# Mutating an antibody against a DUF2750 protein

The antibody in this study covered a largely acidic surface of a DUF2750 domain-containing protein from Aquisalimonas. Aspartates and glutamates lay along its helices and a neighbouring loop, interspersed with hydrophobic patches of leucine, proline, methionine and tryptophan.

Target sequence: MTDIGDQPLDASYEAFLEAVVDSGLVWGLCDDEGWAMVPSADDDEAMVMPFWSSEGGATACASGEWDGFVAEPLPLEDFMEQWLPGMEGDGHRAGVDWSADLDGVEVPPLELQADLEATLVGRDDEDE

Starting antibody Fv: VH: DVQLQESGPSLVKPSQTLSLTCSVTGDSITRDEWSWIRKFPGNRLEYMGYVSPFGSTYYNPSLKSRISITRDTSKNQYYLDLNSVTTEDTATYYCANTMRGYWGQGTLVTVSA VL: DIVLTQSPATLSVTPGNSVSLSCRASQSVKEILHWYQQKSHESPRLLIKYASIKLSGIPSRFSGSGSGTDFTLSINSVETEDFGMYFCQQHFNSSITFGGGTKLEIK

Modelled complex:
């Protein structure tokens, strides 16, 4: 497992990884036109798709410009195998368990994919 | 108000490619996941595959060597190509966004010599 | 492949009575199981997604429950409009398969 030290964002990120692997679901926000995206805070030429480890986390962010969006689950394996590679190809980043103020980390899709794969392998070894 | 409609031939000869179009109105295909599903005689359903919001695809492993799902975002259409068909591919074909509950009416395709 | 076994294959019921339809997976699919209704000459209709989330417009008499390998679709006080085929579908671990269906018919 990754030990990133004492950064608060690192602990929240690790909690996200474990929660989505445990549930098998990733949550996003959707309206009638599709899934939510916003400009990156870190790269003004990139877009971010936000995701949450829980329905409640996503729903808490359905306000302001996302008023009327609803939390929608996505199977973890589809997220890892279809979505993250597609996001990388489009130059998008993934938002991870953002707070209701829309604060949180942006993660490169292939880094998130690798971290999810590592978390799955660690969990499978423990469940033996 | 989202509507889906399948179009294409109702009769295809063995060894040819079955090609279908799904026309979508009321929603953009670039922001959601769109599927092809077929129903065989005898009420058996098979999930054939989907195209993601990013254009990436999932294919049922049983069809992987024969299936292609593509899209044309300027026409708001997505497509099914099924190569090398046999009479066992005779089915009603549906385009759908299953998780939002949107379905086309289905089109019967018969594979016969 | 994950096999979904639906039981019974046919279920006859008098309108007004309640029924439960079973779907069993050959391995855990967590809660990633969906229920469809298909009446004659109609497209499939998604009733329940992710085991228990009812789609908008689905009558209150329908509900879904279960997780892992054992799932149930319940219909309280069956109406004559409810007869038809019912299918479960799983979408776990990059696998998407349907069950063989249960035919619900009016007794």

Residues are numbered sequentially along each chain, not by an antibody scheme. All structures and outcomes were predicted by computer rather than measured, so real binding may differ.

## Light-chain phenylalanine 92 to glycine

Light-chain Phe92, in CDR-L3, had no lasting contact with the target. Replacing it with glycine was predicted to strengthen binding, and this became the working design.

Gly92 only grazed target Glu77. Heavy-chain Tyr58 and Arg100 gained contacts with target Gln82 and Asp32, respectively, while light-chain Ser94 lost its hydrogen bond to target Glu81. Removing an idle ring may have let the loops settle better.

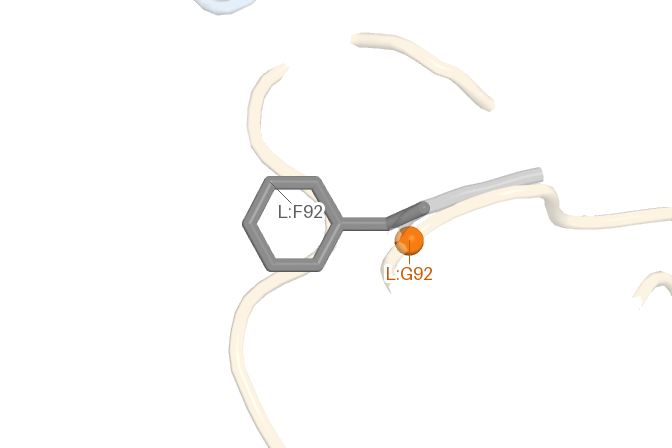
Light-chain phenylalanine 92 to glycine, old in gray and new in orange, with no target residue (blue in other close-ups) near enough to draw. Each close-up shows one of several predicted models, with close polar atoms joined by dashes; the discussion ignores those that don't recur across predictions.

## Heavy-chain arginine 31 to tyrosine and phenylalanine 54 to leucine, light-chain isoleucine 32 to leucine

Heavy-chain Arg31 touched target Gly34 and Trp35, heavy-chain Phe54 covered a patch including target Met49, Trp83 and Met87, and light-chain Ile32 rested on target Leu25 and Pro75. The triple mutant scored far below the working design.

Tyr31 reached target Met37, but Leu54 lost target Met49 and Trp83, and Leu32 lost target Pro75. Reduced hydrophobic packing probably contributed, though no single mutation could be blamed.

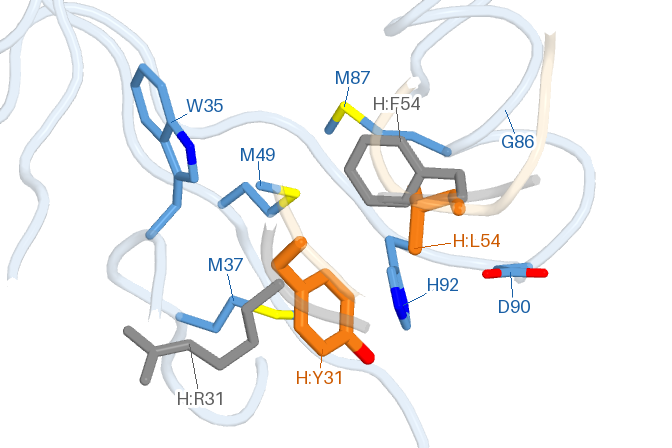
Heavy-chain phenylalanine 54 to leucine and arginine 31 to tyrosine, with target residues including Trp35, Met37, Met49 and Met87.

## Heavy-chain tyrosine 102 to phenylalanine

Heavy-chain Tyr102, in CDR-H3, brushed target Asp32. Removing its hydroxyl was predicted to be harmless, but the mutation was not kept. Phe102 made no stable contact, suggesting a peripheral position.

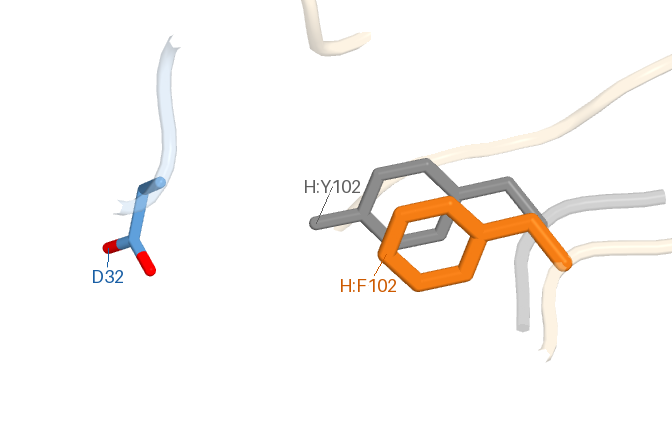
Heavy-chain tyrosine 102 to phenylalanine, with target Asp32.

## Light-chain asparagine 93 to serine

Light-chain Asn93 hydrogen-bonded through its backbone to target Glu77. Serine scored level with the working design, which stayed unchanged. Ser93 met Glu77 only lightly, so that bond apparently mattered little.

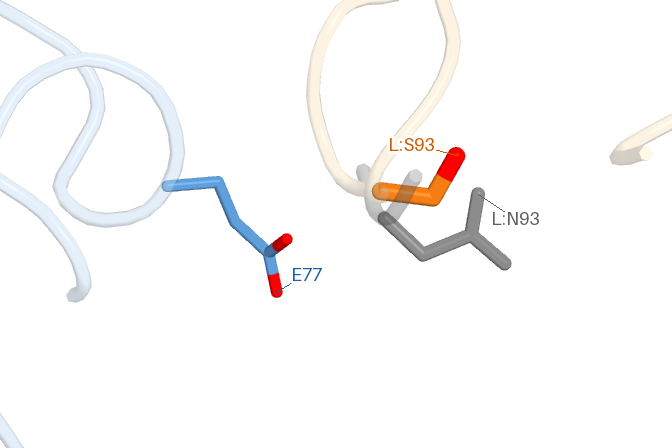
Light-chain asparagine 93 to serine, beside target Glu77.

## Heavy-chain glutamate 33 to aspartate, tyrosine 50 to arginine and arginine 100 to glycine

In the heavy chain, Glu33 hydrogen-bonded to target Trp83, Tyr50 engaged target Asp78 and Gln82, and Arg100 bonded to the target backbone at Asp31 and Asp32. Changing all three was predicted to weaken binding greatly.

Arg50 formed a salt bridge with target Asp78, but Asp33 scarcely reached Trp83 and Gly100 held nothing. One new charge pair seemingly could not replace the lost packing and hydrogen bonds, even on an acidic surface.

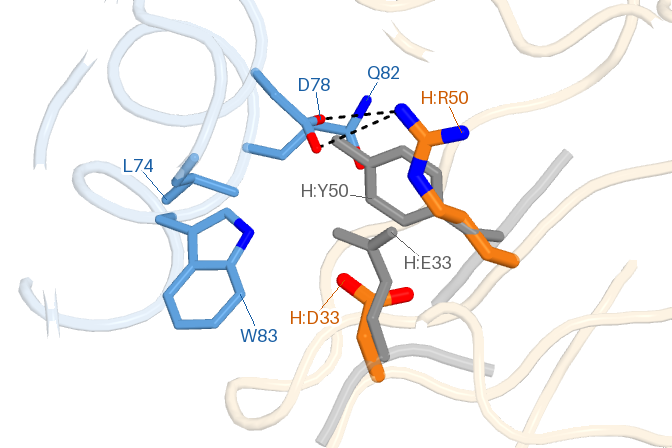
Heavy-chain tyrosine 50 to arginine and glutamate 33 to aspartate, with target Leu74, Asp78, Gln82 and Trp83.

## Heavy-chain arginine 31 to asparagine

Heavy-chain Arg31, in CDR-H1, lay against target Gly34 and bonded to the backbone of target Trp35. Asparagine came out about even in the prediction and was not adopted.

Asn31 kept only the Gly34 contact, while heavy-chain Ser56 and Thr57 gained hydrogen bonds to target Gln82. The Trp35 bonds were probably dispensable or compensated for.

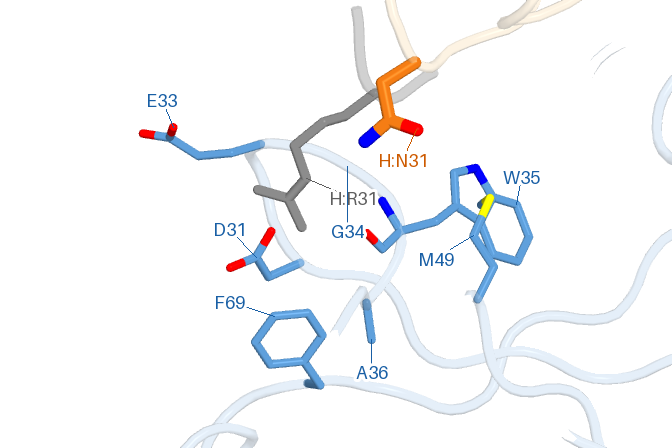
Heavy-chain arginine 31 to asparagine, near target Glu33, Gly34 and Trp35.

## Heavy-chain tyrosine 58 to glutamine

Heavy-chain Tyr58, in CDR-H2, leaned on target Gln82. Glutamine left predicted binding much the same, so tyrosine stayed. Gln58 hydrogen-bonded to the same residue, perhaps an even trade for the ring's packing.

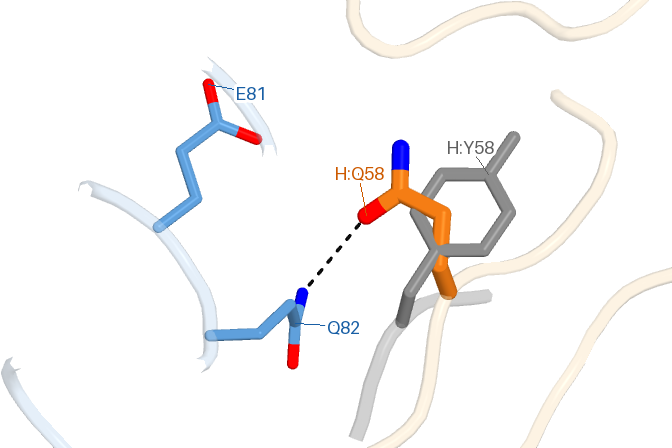
Heavy-chain tyrosine 58 to glutamine, with target Glu81 and Gln82.

## Heavy-chain arginine 31 to leucine and proline 53 to glycine, light-chain serine 94 to lysine

Heavy-chain Arg31 contacted target Gly34 and Trp35, heavy-chain Pro53 sat against target Trp83, and the light-chain Ser94 backbone bonded to target Glu77. This design underperformed the working design in silico.

Lys94 added a salt bridge to target Glu81, but Leu31 lost the Trp35 bonds and Gly53 left Trp83. Heavy-chain Phe54 also lost target Met49. Flexible glycine may have loosened CDR-H2, although its effect was not isolated.

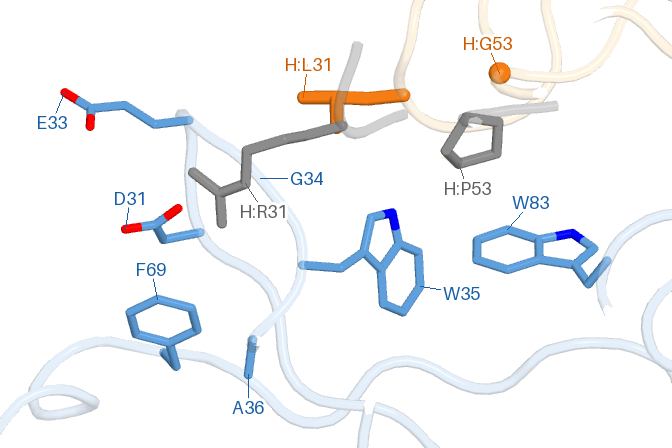
Heavy-chain arginine 31 to leucine and proline 53 to glycine, with target residues including Gly34, Trp35 and Trp83.

## Light-chain glycine 92 to tryptophan

Light-chain Gly92 had only a glancing contact with target Glu77. Tryptophan came out behind in the prediction. Its large ring merely skimmed target Gly24 and Glu77. With both phenylalanine and tryptophan trailing glycine, this position seemed to favor small size or backbone flexibility.

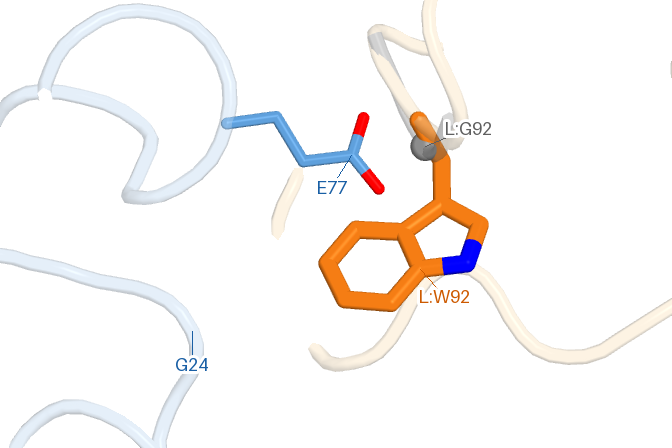
Light-chain glycine 92 to tryptophan, with target Gly24 and Glu77.

## Heavy-chain tyrosine 58 to tryptophan

Heavy-chain Tyr58, still resting on target Gln82, was given a larger ring. The design scored alongside the working design and was set aside. Trp58 made the same contact, and the similar showing of three side chains suggested a tolerant position.

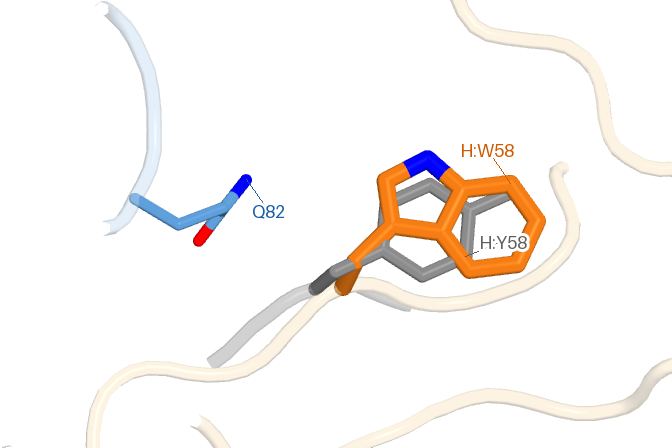
Heavy-chain tyrosine 58 to tryptophan, beside target Gln82.

## Heavy-chain arginine 31 to serine, glutamate 33 to histidine and proline 53 to isoleucine

Heavy-chain Arg31 touched target Gly34 and Trp35, while heavy-chain Glu33 and Pro53 both met target Trp83. Together, the mutations were predicted to be very harmful.

Ser31 kept a backbone bond to Trp35 and Ile53 packed against Trp83, but His33 had no steady partner and the antibody shifted on the target. Losing the glutamate may have contributed, but this design could not separate the three effects.

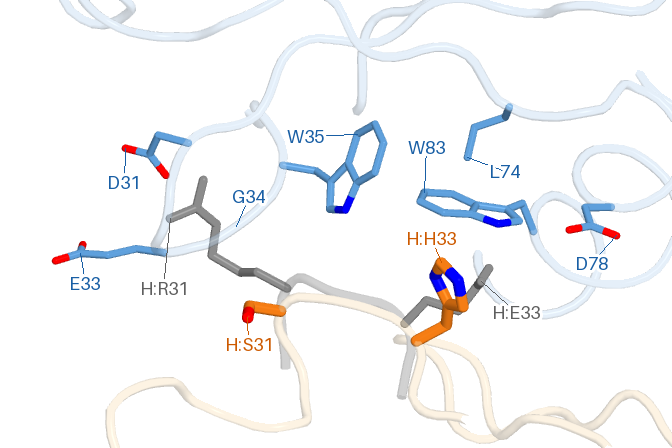
Heavy-chain arginine 31 to serine and glutamate 33 to histidine, with target residues including Trp35, Asp78 and Trp83.

## Heavy-chain arginine 31 to lysine and serine 56 to valine, light-chain asparagine 93 to alanine

Heavy-chain Arg31 lay along target Gly34 and Trp35, heavy-chain Ser56 bonded to the backbone of target Gln82, and light-chain Asn93 bonded to target Glu77. The combination came out ahead in the prediction and became the working design.

Lys31 formed a salt bridge with target Glu33. Val56 packed against Gln82, whose backbone now bonded to heavy-chain Ser52, and Ala93 hardly touched Glu77. The charge pair and the rearrangement around Gln82 may both have helped, but the gain belonged to the set.

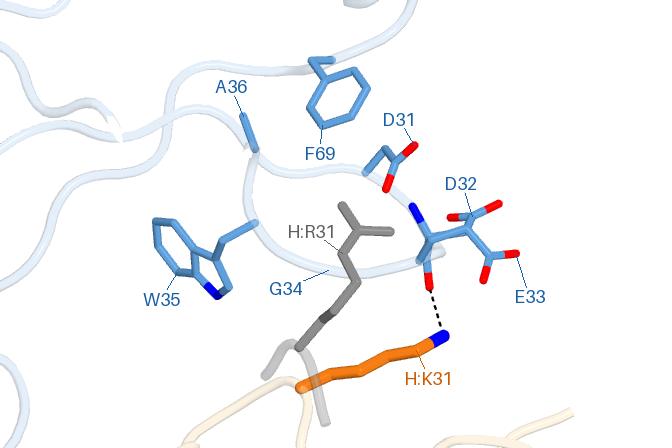
Heavy-chain arginine 31 to lysine, near target Asp32, Glu33, Gly34 and Trp35.

## Heavy-chain proline 53 to isoleucine

Heavy-chain Pro53, which rested on target Trp83, was now mutated alone. Isoleucine outperformed it in silico and was carried forward.

Ile53 touched the same tryptophan, while heavy-chain Lys31 and Glu33 lost some contacts, so the contacts did not explain the gain. A branched side chain may have fitted the ring better. The earlier poor result with Ile53 probably reflected its companion mutations or its different background.

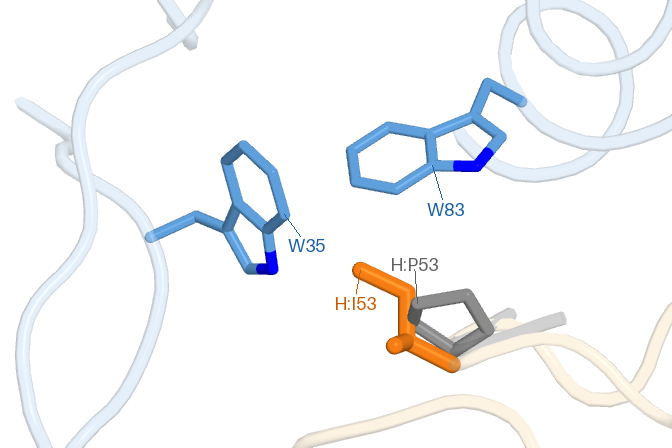
Heavy-chain proline 53 to isoleucine, with target Trp35 and Trp83.

## Heavy-chain glutamate 33 to phenylalanine

Heavy-chain Glu33 sat near the like charge of target Asp78 and no longer bonded to target Trp83. Phenylalanine scored far below the working design.

Phe33 removed the apparent repulsion and packed against Trp83, so the contacts left the drop unexplained. Since the designs carrying aspartate or histidine here also fared badly, glutamate's combination of length and charge may have supported the surrounding loops.

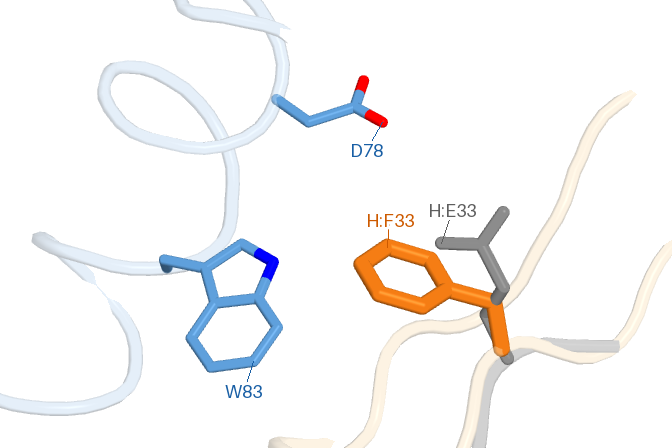
Heavy-chain glutamate 33 to phenylalanine, with target Asp78 and Trp83.

## The final design and what the predictions favored

The best design carried light-chain Gly92 and Ala93 with heavy-chain Lys31, Ile53 and Val56. It scored far above the start, and its interface was modelled with confidence.

Final sequence: VH: DVQLQESGPSLVKPSQTLSLTCSVTGDSITKDEWSWIRKFPGNRLEYMGYVSIFGVTYYNPSLKSRISITRDTSKNQYYLDLNSVTTEDTATYYCANTMRGYWGQGTLVTVSA VL: DIVLTQSPATLSVTPGNSVSLSCRASQSVKEILHWYQQKSHESPRLLIKYASIKLSGIPSRFSGSGSGTDFTLSINSVETEDFGMYFCQQHGASSITFGGGTKLEIK

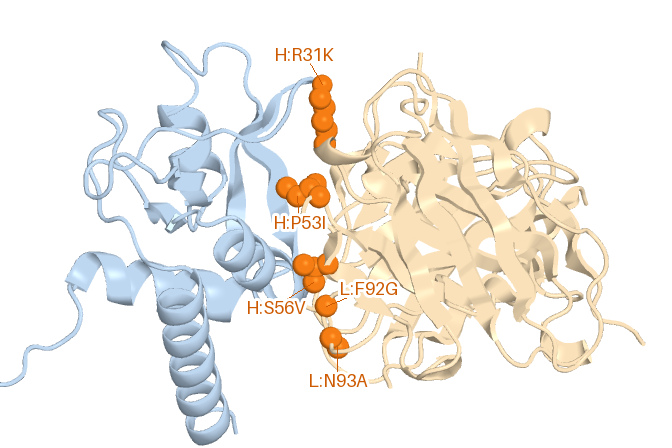
The final complex, with the target pale blue, the antibody pale orange and the mutated side chains as orange spheres.

The predictions favored hydrophobic cover around target Trp83, supplied by a branched residue at heavy-chain 53 and an aromatic ring at 54. Heavy-chain Tyr50 and light-chain His91 hydrogen-bonded to target Asp78, while light-chain Ile32 and Tyr50 covered target Leu25 and Pro75. Basic residues met the acids, with heavy-chain Arg100 and light-chain Lys49 pairing with target Glu72, and heavy-chain Lys31 lying against target Glu33. Most of these roles rested on modelled contacts rather than single mutations.

The predictions also favored glycine at light-chain 92 and glutamate at heavy-chain 33, and tolerated variety at heavy-chain 58. They disfavored bulky rings at light-chain 92, and combinations that gave up packing at heavy-chain 50, 53 or 54, even when a new salt bridge formed.